Designing a minibinder against a Paenibacillus iron-sulfur cluster biosynthesis family protein

Target (possibly one domain of the protein): MHIQITDLAAQRLTESLNDQPGYFKVFYDMEGCGCNGIVVLLIVDEPAALDEQIETNLVPFYVDPKHQLNLESSMKLDSQANYSAYTLSSDSGVISSNLRLRDARAAAVGTASASDACML

Starting binder, 89 residues: SVMELRMLVSRINKHLNELSDIVFELQQEGKSEKEIQKVARAFMEKYVEPDMKRLEELKKELELSQEDYNSYEEVVNLYKRFVRKLGLN

Predicted structure:
């Protein structure tokens, strides 16, 4: 599996780390507020032991292997100039047109509001 | 109605992710690809195909906002991806 990351997306991903250690994970939120199957991009403290590595032109990404059916072998990650949202797509079509980035590192989670449950 | 379409998109997403869990568990149990395909085909026929058929009927009758069209397109692409990756054609 490979994700080709555009220059703008790579810059924004790097900035989102805020000079702190972290890893990017493609996560499928199964428990959202009726938003089953919503894909998000997480920053996590560490990949899970069973996570599969996704090769990129920036840094490795991660995915829970039970969700690999949701992805393609070759993908592109792009960013909109005016928004923090990303687009994840492949030659066979769009996977997510509004892929949001969430910082799920322990330090960042302490600042997140409980009212943002659908965003997690 | 648009509300029925949104419900179908959500339900198809839910069922496909449940199938993903089932497939992963069967793989961990050492089941063969053919055995996994048989289980997946039965699951798709019972829980996913009826909703996909109704979804496509509704899509023909409705004019969707960009947001609803995106959700529809994403779930159709997800369904097609599962069919291809599991060899259910």
């Amino acid at each position: 599996m490979h994700i080709q990351i555009t220059d703008l997306a790579a810059q924004r991903l790097t900035e989102s780390l805020n000079d702190q250690p972290g890893y990017f994970k493609v996560f499928y939120d199964m428990e959202g507020c009726g938003c089953n199957g919503i894909v998000v991009l997480l920053i996590v403290d560490e990949p899970a032991a069973l996570d599969e590595q996704i090769e990129t032109n920036l840094v490795p990404f991660y995915v829970d292997p039970k969700h690999q059916l949701n992805l393609e072998s070759s993908m592109k990650l792009d960013s909109q100039a005016n928004y923090s949202a990303y687009t994840l797509s492949s030659d066979s079509g769009v996977i997510s047109s509004n892929l949001r980035l969430r910082d799920a590192r322990a330090a960042a989670v302490g600042t997140a509001s409980a009212s943002d449950a659908c965003m997690l | 109605s648009v509300m029925e379409l949104r419900m179908l998109v959500s339900r198809i997403n839910k069922h496909l992710n449940e199938l993903s869990d089932i497939v992963f568990e069967l793989q961990q149990e050492g089941k063969s690809e053919k055995e996994i395909q048989k289980v997946a085909r039965a699951f798709m026929e019972k829980y996913v195909e009826p909703d996909m058929k109704r979804l496509e009927e509704l899509k023909k009758e409705l004019e969707l906002s960009q947001e609803d069209y995106n959700s529809y397109e994403e779930v159709v692409n997800l369904y097609k991806r599962f069919v291809r990756k599991l060899g259910l054609n």

The binder meets the target with helices 1 and 3. Helix 1 lies against target loop residues M30, P65 and K66, while helix 3 reaches target strand residues V94 to S96 and loop residue E72. Both touch the target's short helix at L69 and N70.

All structures and binding outcomes here are computed, not measured. Each design is made from, and compared with, the incumbent, the best so far. Substitutions are always in the binder, and target residues are identified as such.

Design 1. Q: F24 in helix 1 rests on target P65 and K66. In helix 3, N77 hydrogen-bonds to the backbone of target V94, R81 forms a salt bridge with target E72, and K85 bonds to the backbone of target Q68 and L71. What do F24Y, N77Y, R81H and K85R do together?
A: The design comes out behind in the prediction. Y24 keeps the packing and Y77 gains hydrogen bonds to target E72 and S90, but H81 loses the salt bridge and R85 the bond to target Q68. These losses may outweigh the gains.

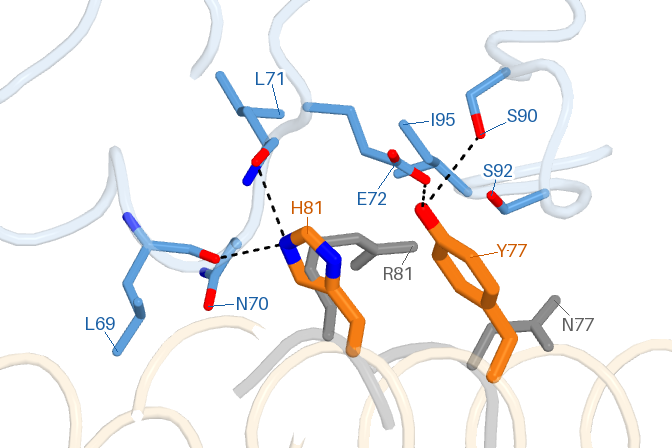
R81H and N77Y near target N70, E72 and S90, with old side chains gray, new ones orange and target residues blue. These views use one predicted model apiece and draw its polar contacts as dashes; the text goes by what most predictions agree on, which may be fewer bonds.

Design 2. Q: In helix 3, L78 touches target N70, and F82 touches target L69 and N70. How do L78Y and F82Y fare?
A: The pair is computed to be strongly unfavorable. Y78 still touches target N70, but Y82 keeps only target L69, and binder N17 and S20 lose hydrogen bonds. The larger side chains may crowd this patch.

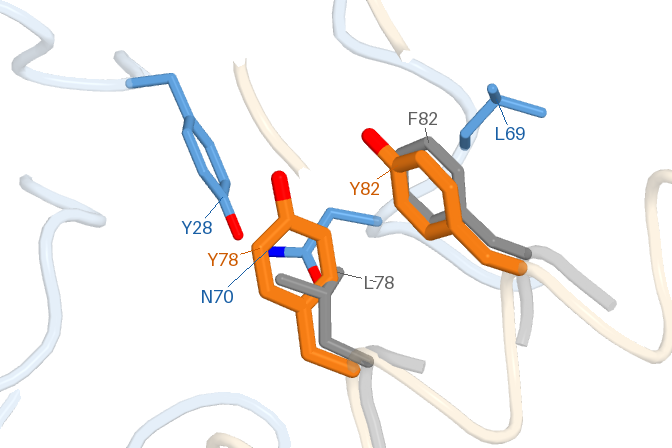
F82Y and L78Y beside target Y28, L69 and N70.

Design 3. Q: R81 bonds to the backbone of target N70 and pairs with target E72, while L86 lies against target L69. What follows from R81Y and L86N?
A: This design falls far behind in the prediction. It has no reliable pose, so its contacts cannot be read. Removing both a charge pair and a hydrophobic contact is a plausible cause.

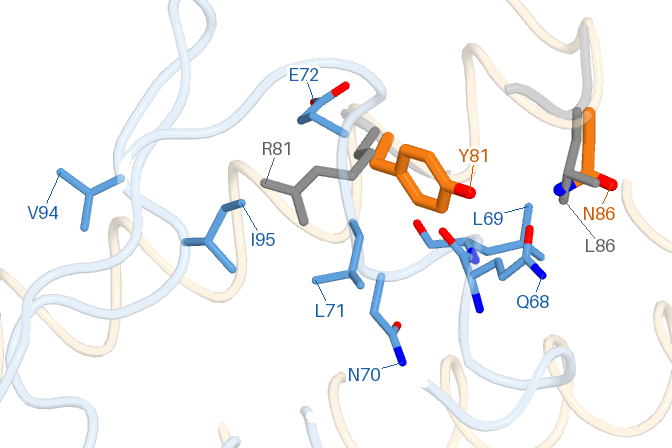
R81Y and L86N, overlaid on the incumbent's pose, near target L69, N70 and E72.

Design 4. Q: D21 in helix 1 only grazes target K66, and F82 covers target L69 and N70. What about D21E with F82H?
A: The pair is computed to be favorable, giving a new incumbent. The longer E21 lies against target K66 and hydrogen-bonds to target H67, H82 preserves the ring's contacts, and binder S20 shifts its hydrogen bond to target N70. Glutamate's reach may help, though neither substitution is tested alone.

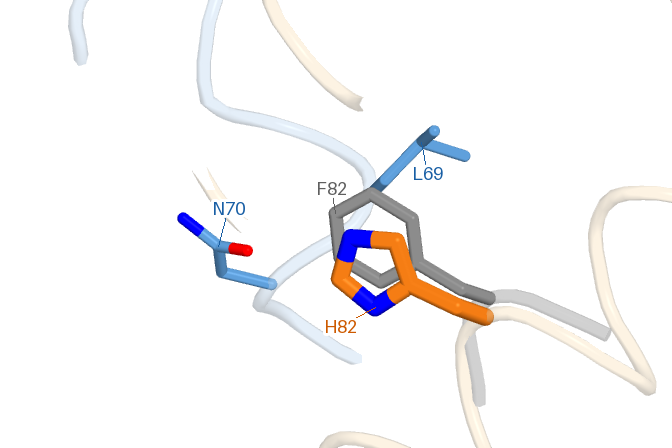
F82H beside target L69 and N70.

Design 5. Q: S10 in helix 1 has no lasting contact with the target. Does S10K matter?
A: The prediction is essentially unchanged, and the incumbent stays. K10 finds no stable partner either, which probably explains the tie.

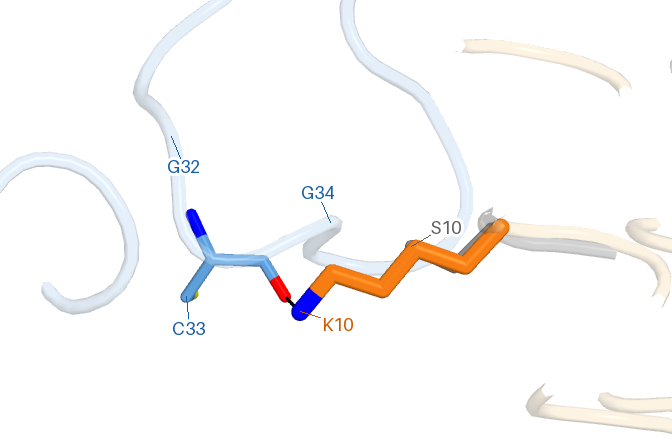
S10K near target G32, C33 and G34.

Design 6. Q: E74 in helix 3 touches target S96 and hydrogen-bonds to target S97, and R81 pairs with target E72. How do E74Y and R81Q compare?
A: They come out far behind in the prediction. Y74 moves onto target I38 and V39, while Q81 keeps only the backbone bond to target N70. The new packing apparently cannot replace the lost polar contacts.

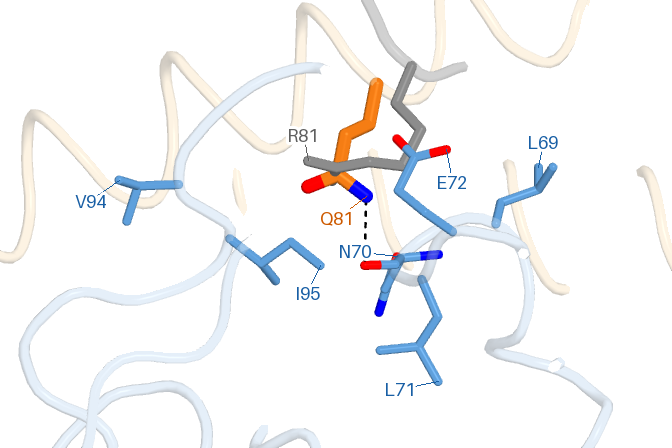
R81Q near target N70, L71 and E72.

Design 7. Q: S20 in helix 1 touches target L69 and bonds to target N70, which L78 also touches. What do S20R and L78K bring?
A: The computed effect is strongly unfavorable. R20 spreads across target K66, H67, L69 and N70, but binder N17 and E21 lose hydrogen bonds, and K78 hardly reaches target N70. Arginine may displace its neighbors, and lysine may suit a hydrophobic position poorly.

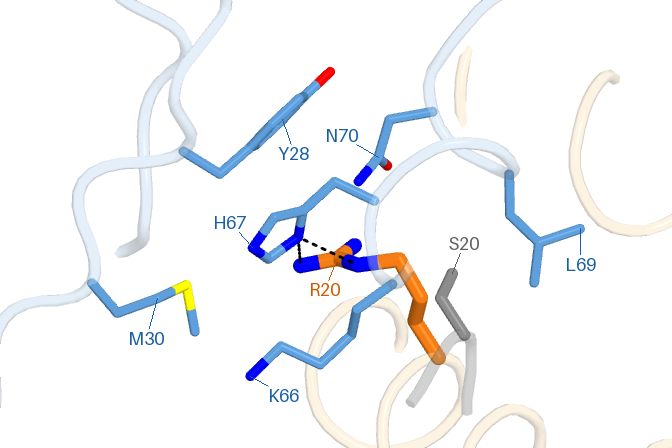
S20R among target K66, H67, L69 and N70.

Design 8. Q: E74 hydrogen-bonds to target S97, and N77 to the backbone of target V94. What happens with E74Y and N77Q?
A: The prediction puts this design far behind. Y74 lies on target I38, V39 and I95, and Q77 only brushes the target. Losing the hydrogen bonds along this strand edge is the likely cost.

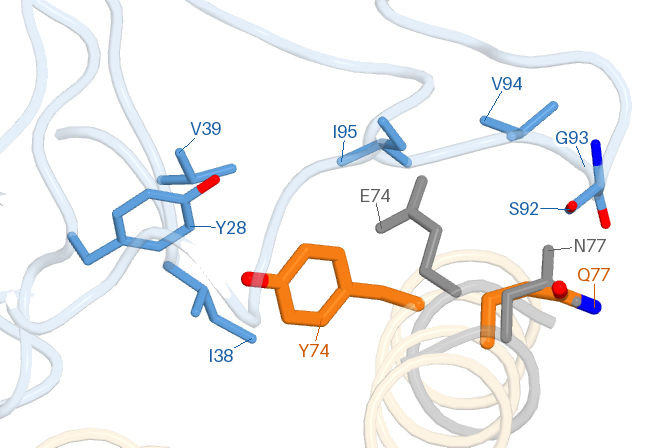
E74Y and N77Q near target I38, V39, V94 and I95.

Design 9. Q: V23 in helix 1 rests against target L69. What does V23L change?
A: The design comes out level in the prediction and is not kept. L23 makes only glancing contact with target L69, suggesting that this contact contributes little.

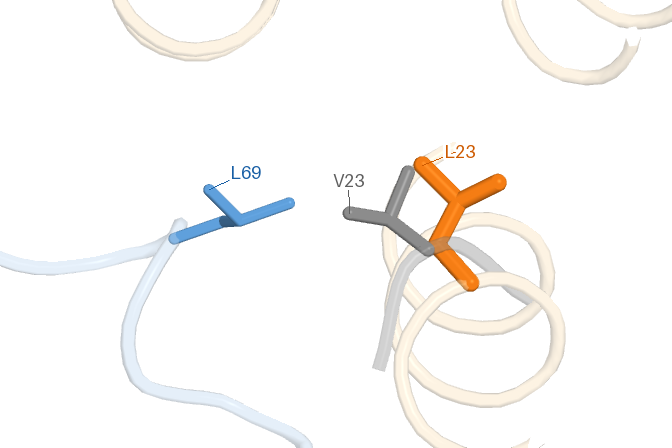
V23L beside target L69.

Design 10. Q: N13 in helix 1 has no persistent target contact in the incumbent. How does N13S fare?
A: It is computed to be about neutral, so N13 stays. S13 merely skims target N36 and G37, so little seems gained or lost.

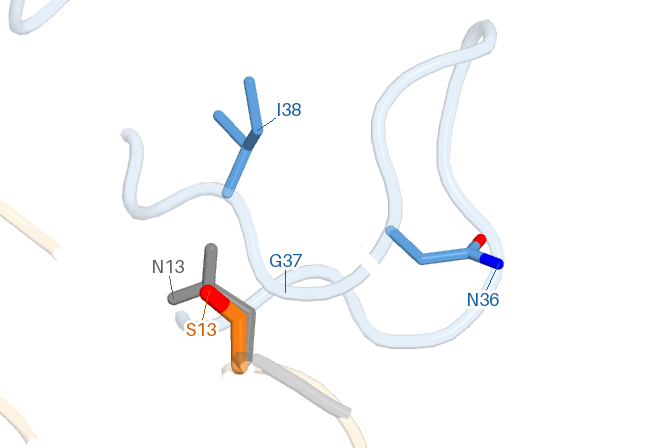
N13S near target N36, G37 and I38.

Design 11. Q: H82 lies on target L69 and N70, and R84 in helix 3 forms a salt bridge with target E72. What is the effect of H82Q and R84E?
A: The pair is computed to be unfavorable. Q82 still touches target L69 and bonds to target N70, but E84 has no lasting partner. Reversing the charge near the acidic target E72 is a likely cause.

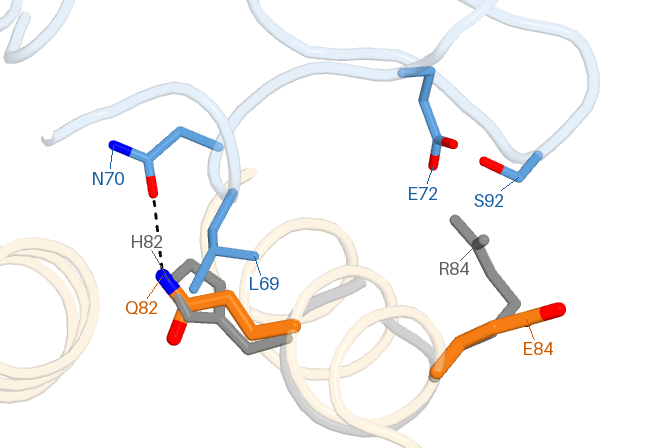
H82Q and R84E near target L69, N70 and E72.

Design 12. Q: F24 sits on target P65 and K66, and E74 bonds to target S97. Where do F24Y and E74L leave the design?
A: It comes out behind in the prediction. Y24 keeps the same contacts, while L74 lies along target V94, I95 and S96 without hydrogen bonding. This suggests that position 74 needs a polar tip.

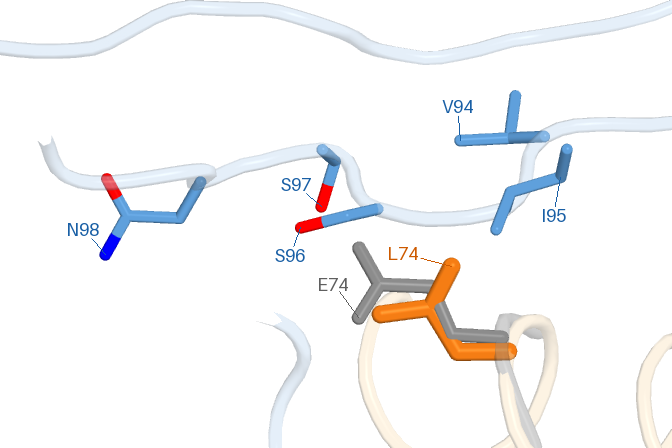
E74L beside target V94, I95, S96 and S97.

Design 13. Q: S10 makes no lasting contact, S20 touches target L69 and bonds to target N70, and F24 covers target P65 and K66. The binder's own N70, in helix 3, grazes target S97. What do S10K, S20A, F24Y and N70Y do?
A: The set comes out ahead in the prediction and becomes the incumbent. K10 brushes target G34, A20 and Y24 retain their packing, and Y70 settles against target S97. Binder H82 now bonds to target N70, and binder K85 to the backbone of target L69. S10K alone was neutral earlier, so the gain probably involves the others.

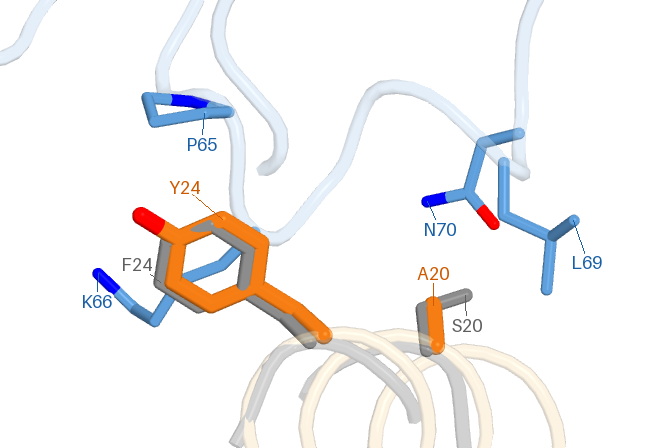
S20A and F24Y near target P65, K66, L69 and N70.

Design 14. Q: L16 in helix 1 grazes target N70, E74 bonds to target S97, R81 engages target E72 and the backbone of target N70, and L86 touches target L69. How do L16I, E74D, R81K and L86F fare?
A: Together they are computed to be unfavorable. I16 and F86 keep similar contacts, and D74 bonds to target S96. K81 retains the salt bridge but loses the backbone bond, so charge alone may not suffice there.

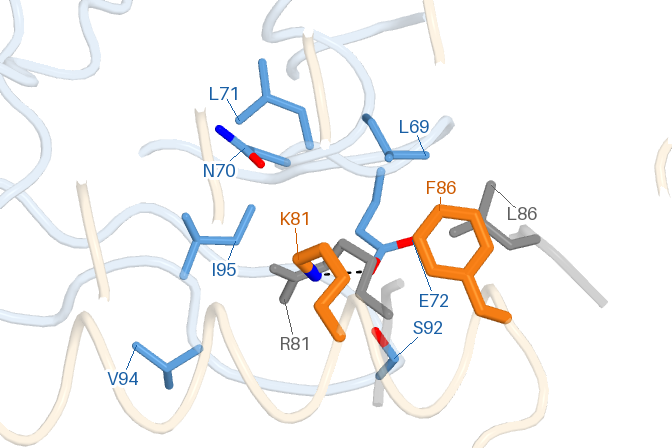
R81K and L86F near target L69, N70 and E72.

Design 15. Q: E74 touches target S96 and hydrogen-bonds to the side chain and backbone of target S97. What does E74D do alone?
A: It is computed to be favorable and joins the incumbent. D74 bonds to target S96 and lies against target I38, while binder N13 gains a backbone bond to target D29 and binder A20 reaches target H67. The shorter acid may let the helices seat more closely. The setback in design 14 therefore probably comes from its other substitutions.

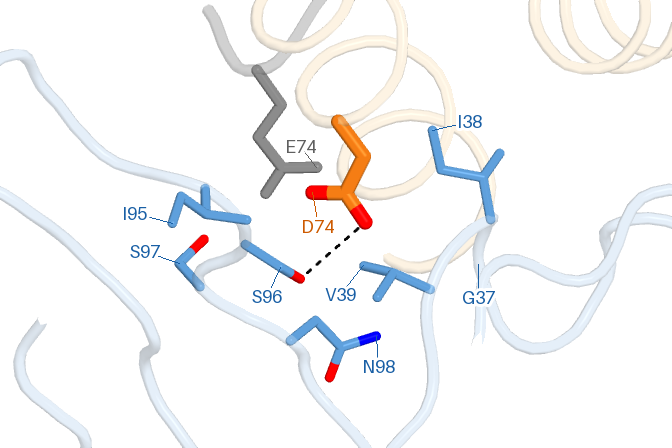
E74D among target I38, S96 and S97.

Design 16. Q: Y24 covers target P65 and K66, and nearby E25 has no lasting contact. In helix 3, S71 bonds to the backbone of target G34, and L78 nestles against target Y28, I38 and N70. What follows from Y24L, E25M, S71T and L78S?
A: The design lands far behind in the prediction. L24 loses target P65, M25 finds no partner, T71 shifts to target N36, and S78 makes only a hydrogen bond to target N70. Lost hydrophobic packing is a plausible reason.

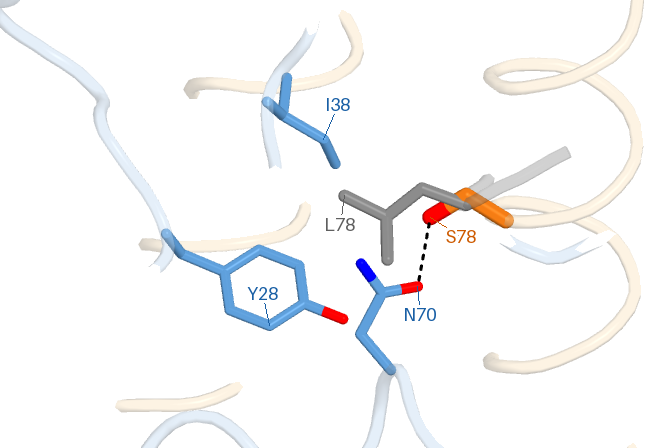
L78S beside target Y28, I38 and N70.

Design 17. Q: Y24 lies on target P65 and K66. R81 now bonds to the backbone of target N70 and V94 while pairing with target E72. What about Y24K and R81N?
A: These are computed to be strongly unfavorable. K24 keeps target P65 and bonds to target Q68, but N81 hardly reaches the target. Asparagine appears too short to span arginine's partners.

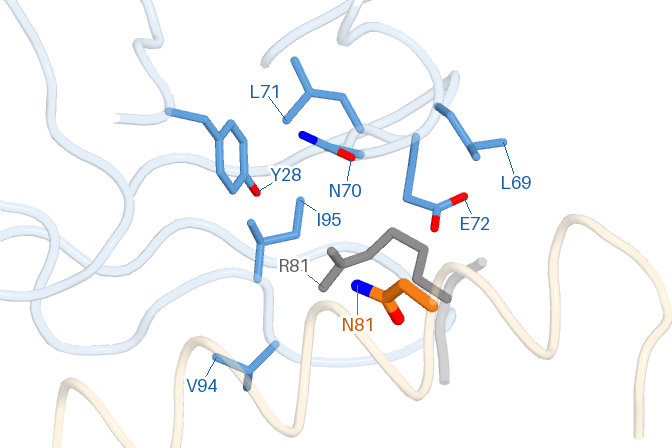
R81N near target N70, E72, V94 and I95.

Design 18. Q: N13 bonds to the backbone of target D29, E21 bonds to target H67, Y24 covers target P65 and K66, and E67 in helix 3 grazes target C35 and R100. How do N13S, E21D, Y24I and E67H compare?
A: The prediction places them far behind. S13 and D21 lose those hydrogen bonds, I24 makes only faint contact, and binder H67 touches target M119. Binder R81 also loses its salt bridge. The smaller side chains may loosen helix 1.

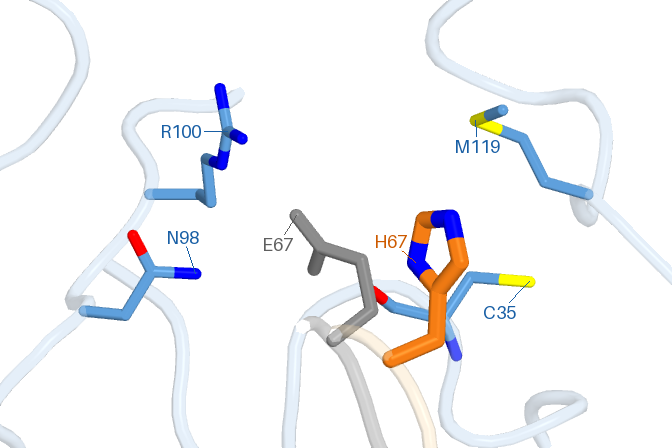
E67H near target C35, R100 and M119.

The best design overall is design 15, carrying S10K, S20A, D21E, F24Y, N70Y, E74D and F82H. It comes out far ahead of the start in the prediction, with a confidently modelled interface.

Final binder: SVMELRMLVKRINKHLNELAEIVYELQQEGKSEKEIQKVARAFMEKYVEPDMKRLEELKKELELSQEDYYSYEDVVNLYKRHVRKLGLN

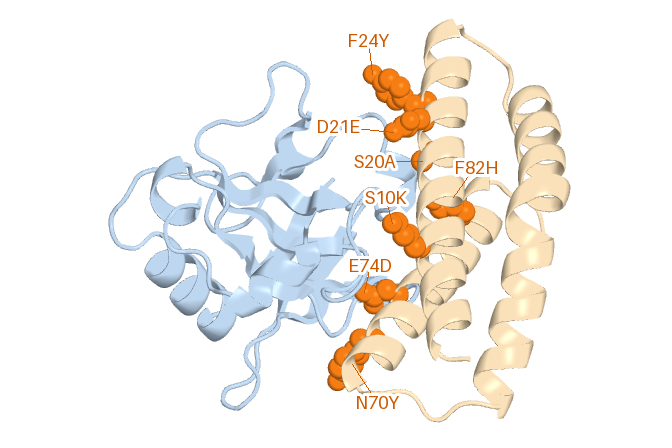
The final complex, with the target pale blue, the binder pale orange and side chains that differ from the start as orange spheres.

What does this target want? On helix 3, the predictions favor aspartate at 74 beside target S96, the only gain traced to a single substitution. They favor arginine at 81, spanning target E72 and the backbone of target N70 and V94, with R84 also pairing with target E72. Leucine at 78 fits against target Y28 and I38. H82, K85 and L86 surround target L69, and N77 bonds to the strand edge.

On helix 1, the predictions favor a small residue at 20, glutamate at 21 reaching target H67, and an aromatic ring at 24 over target P65 and K66. N13 and N17 add hydrogen bonds, while positions 10 and 23 seem tolerant.

The predictions argue against replacing R81 or L78, placing leucine or tyrosine at 74, putting a long side chain at 20 or an acid at 84, and removing the ring at 24. These warnings all come from combined substitutions, so the blame assigned to any one position remains an inference.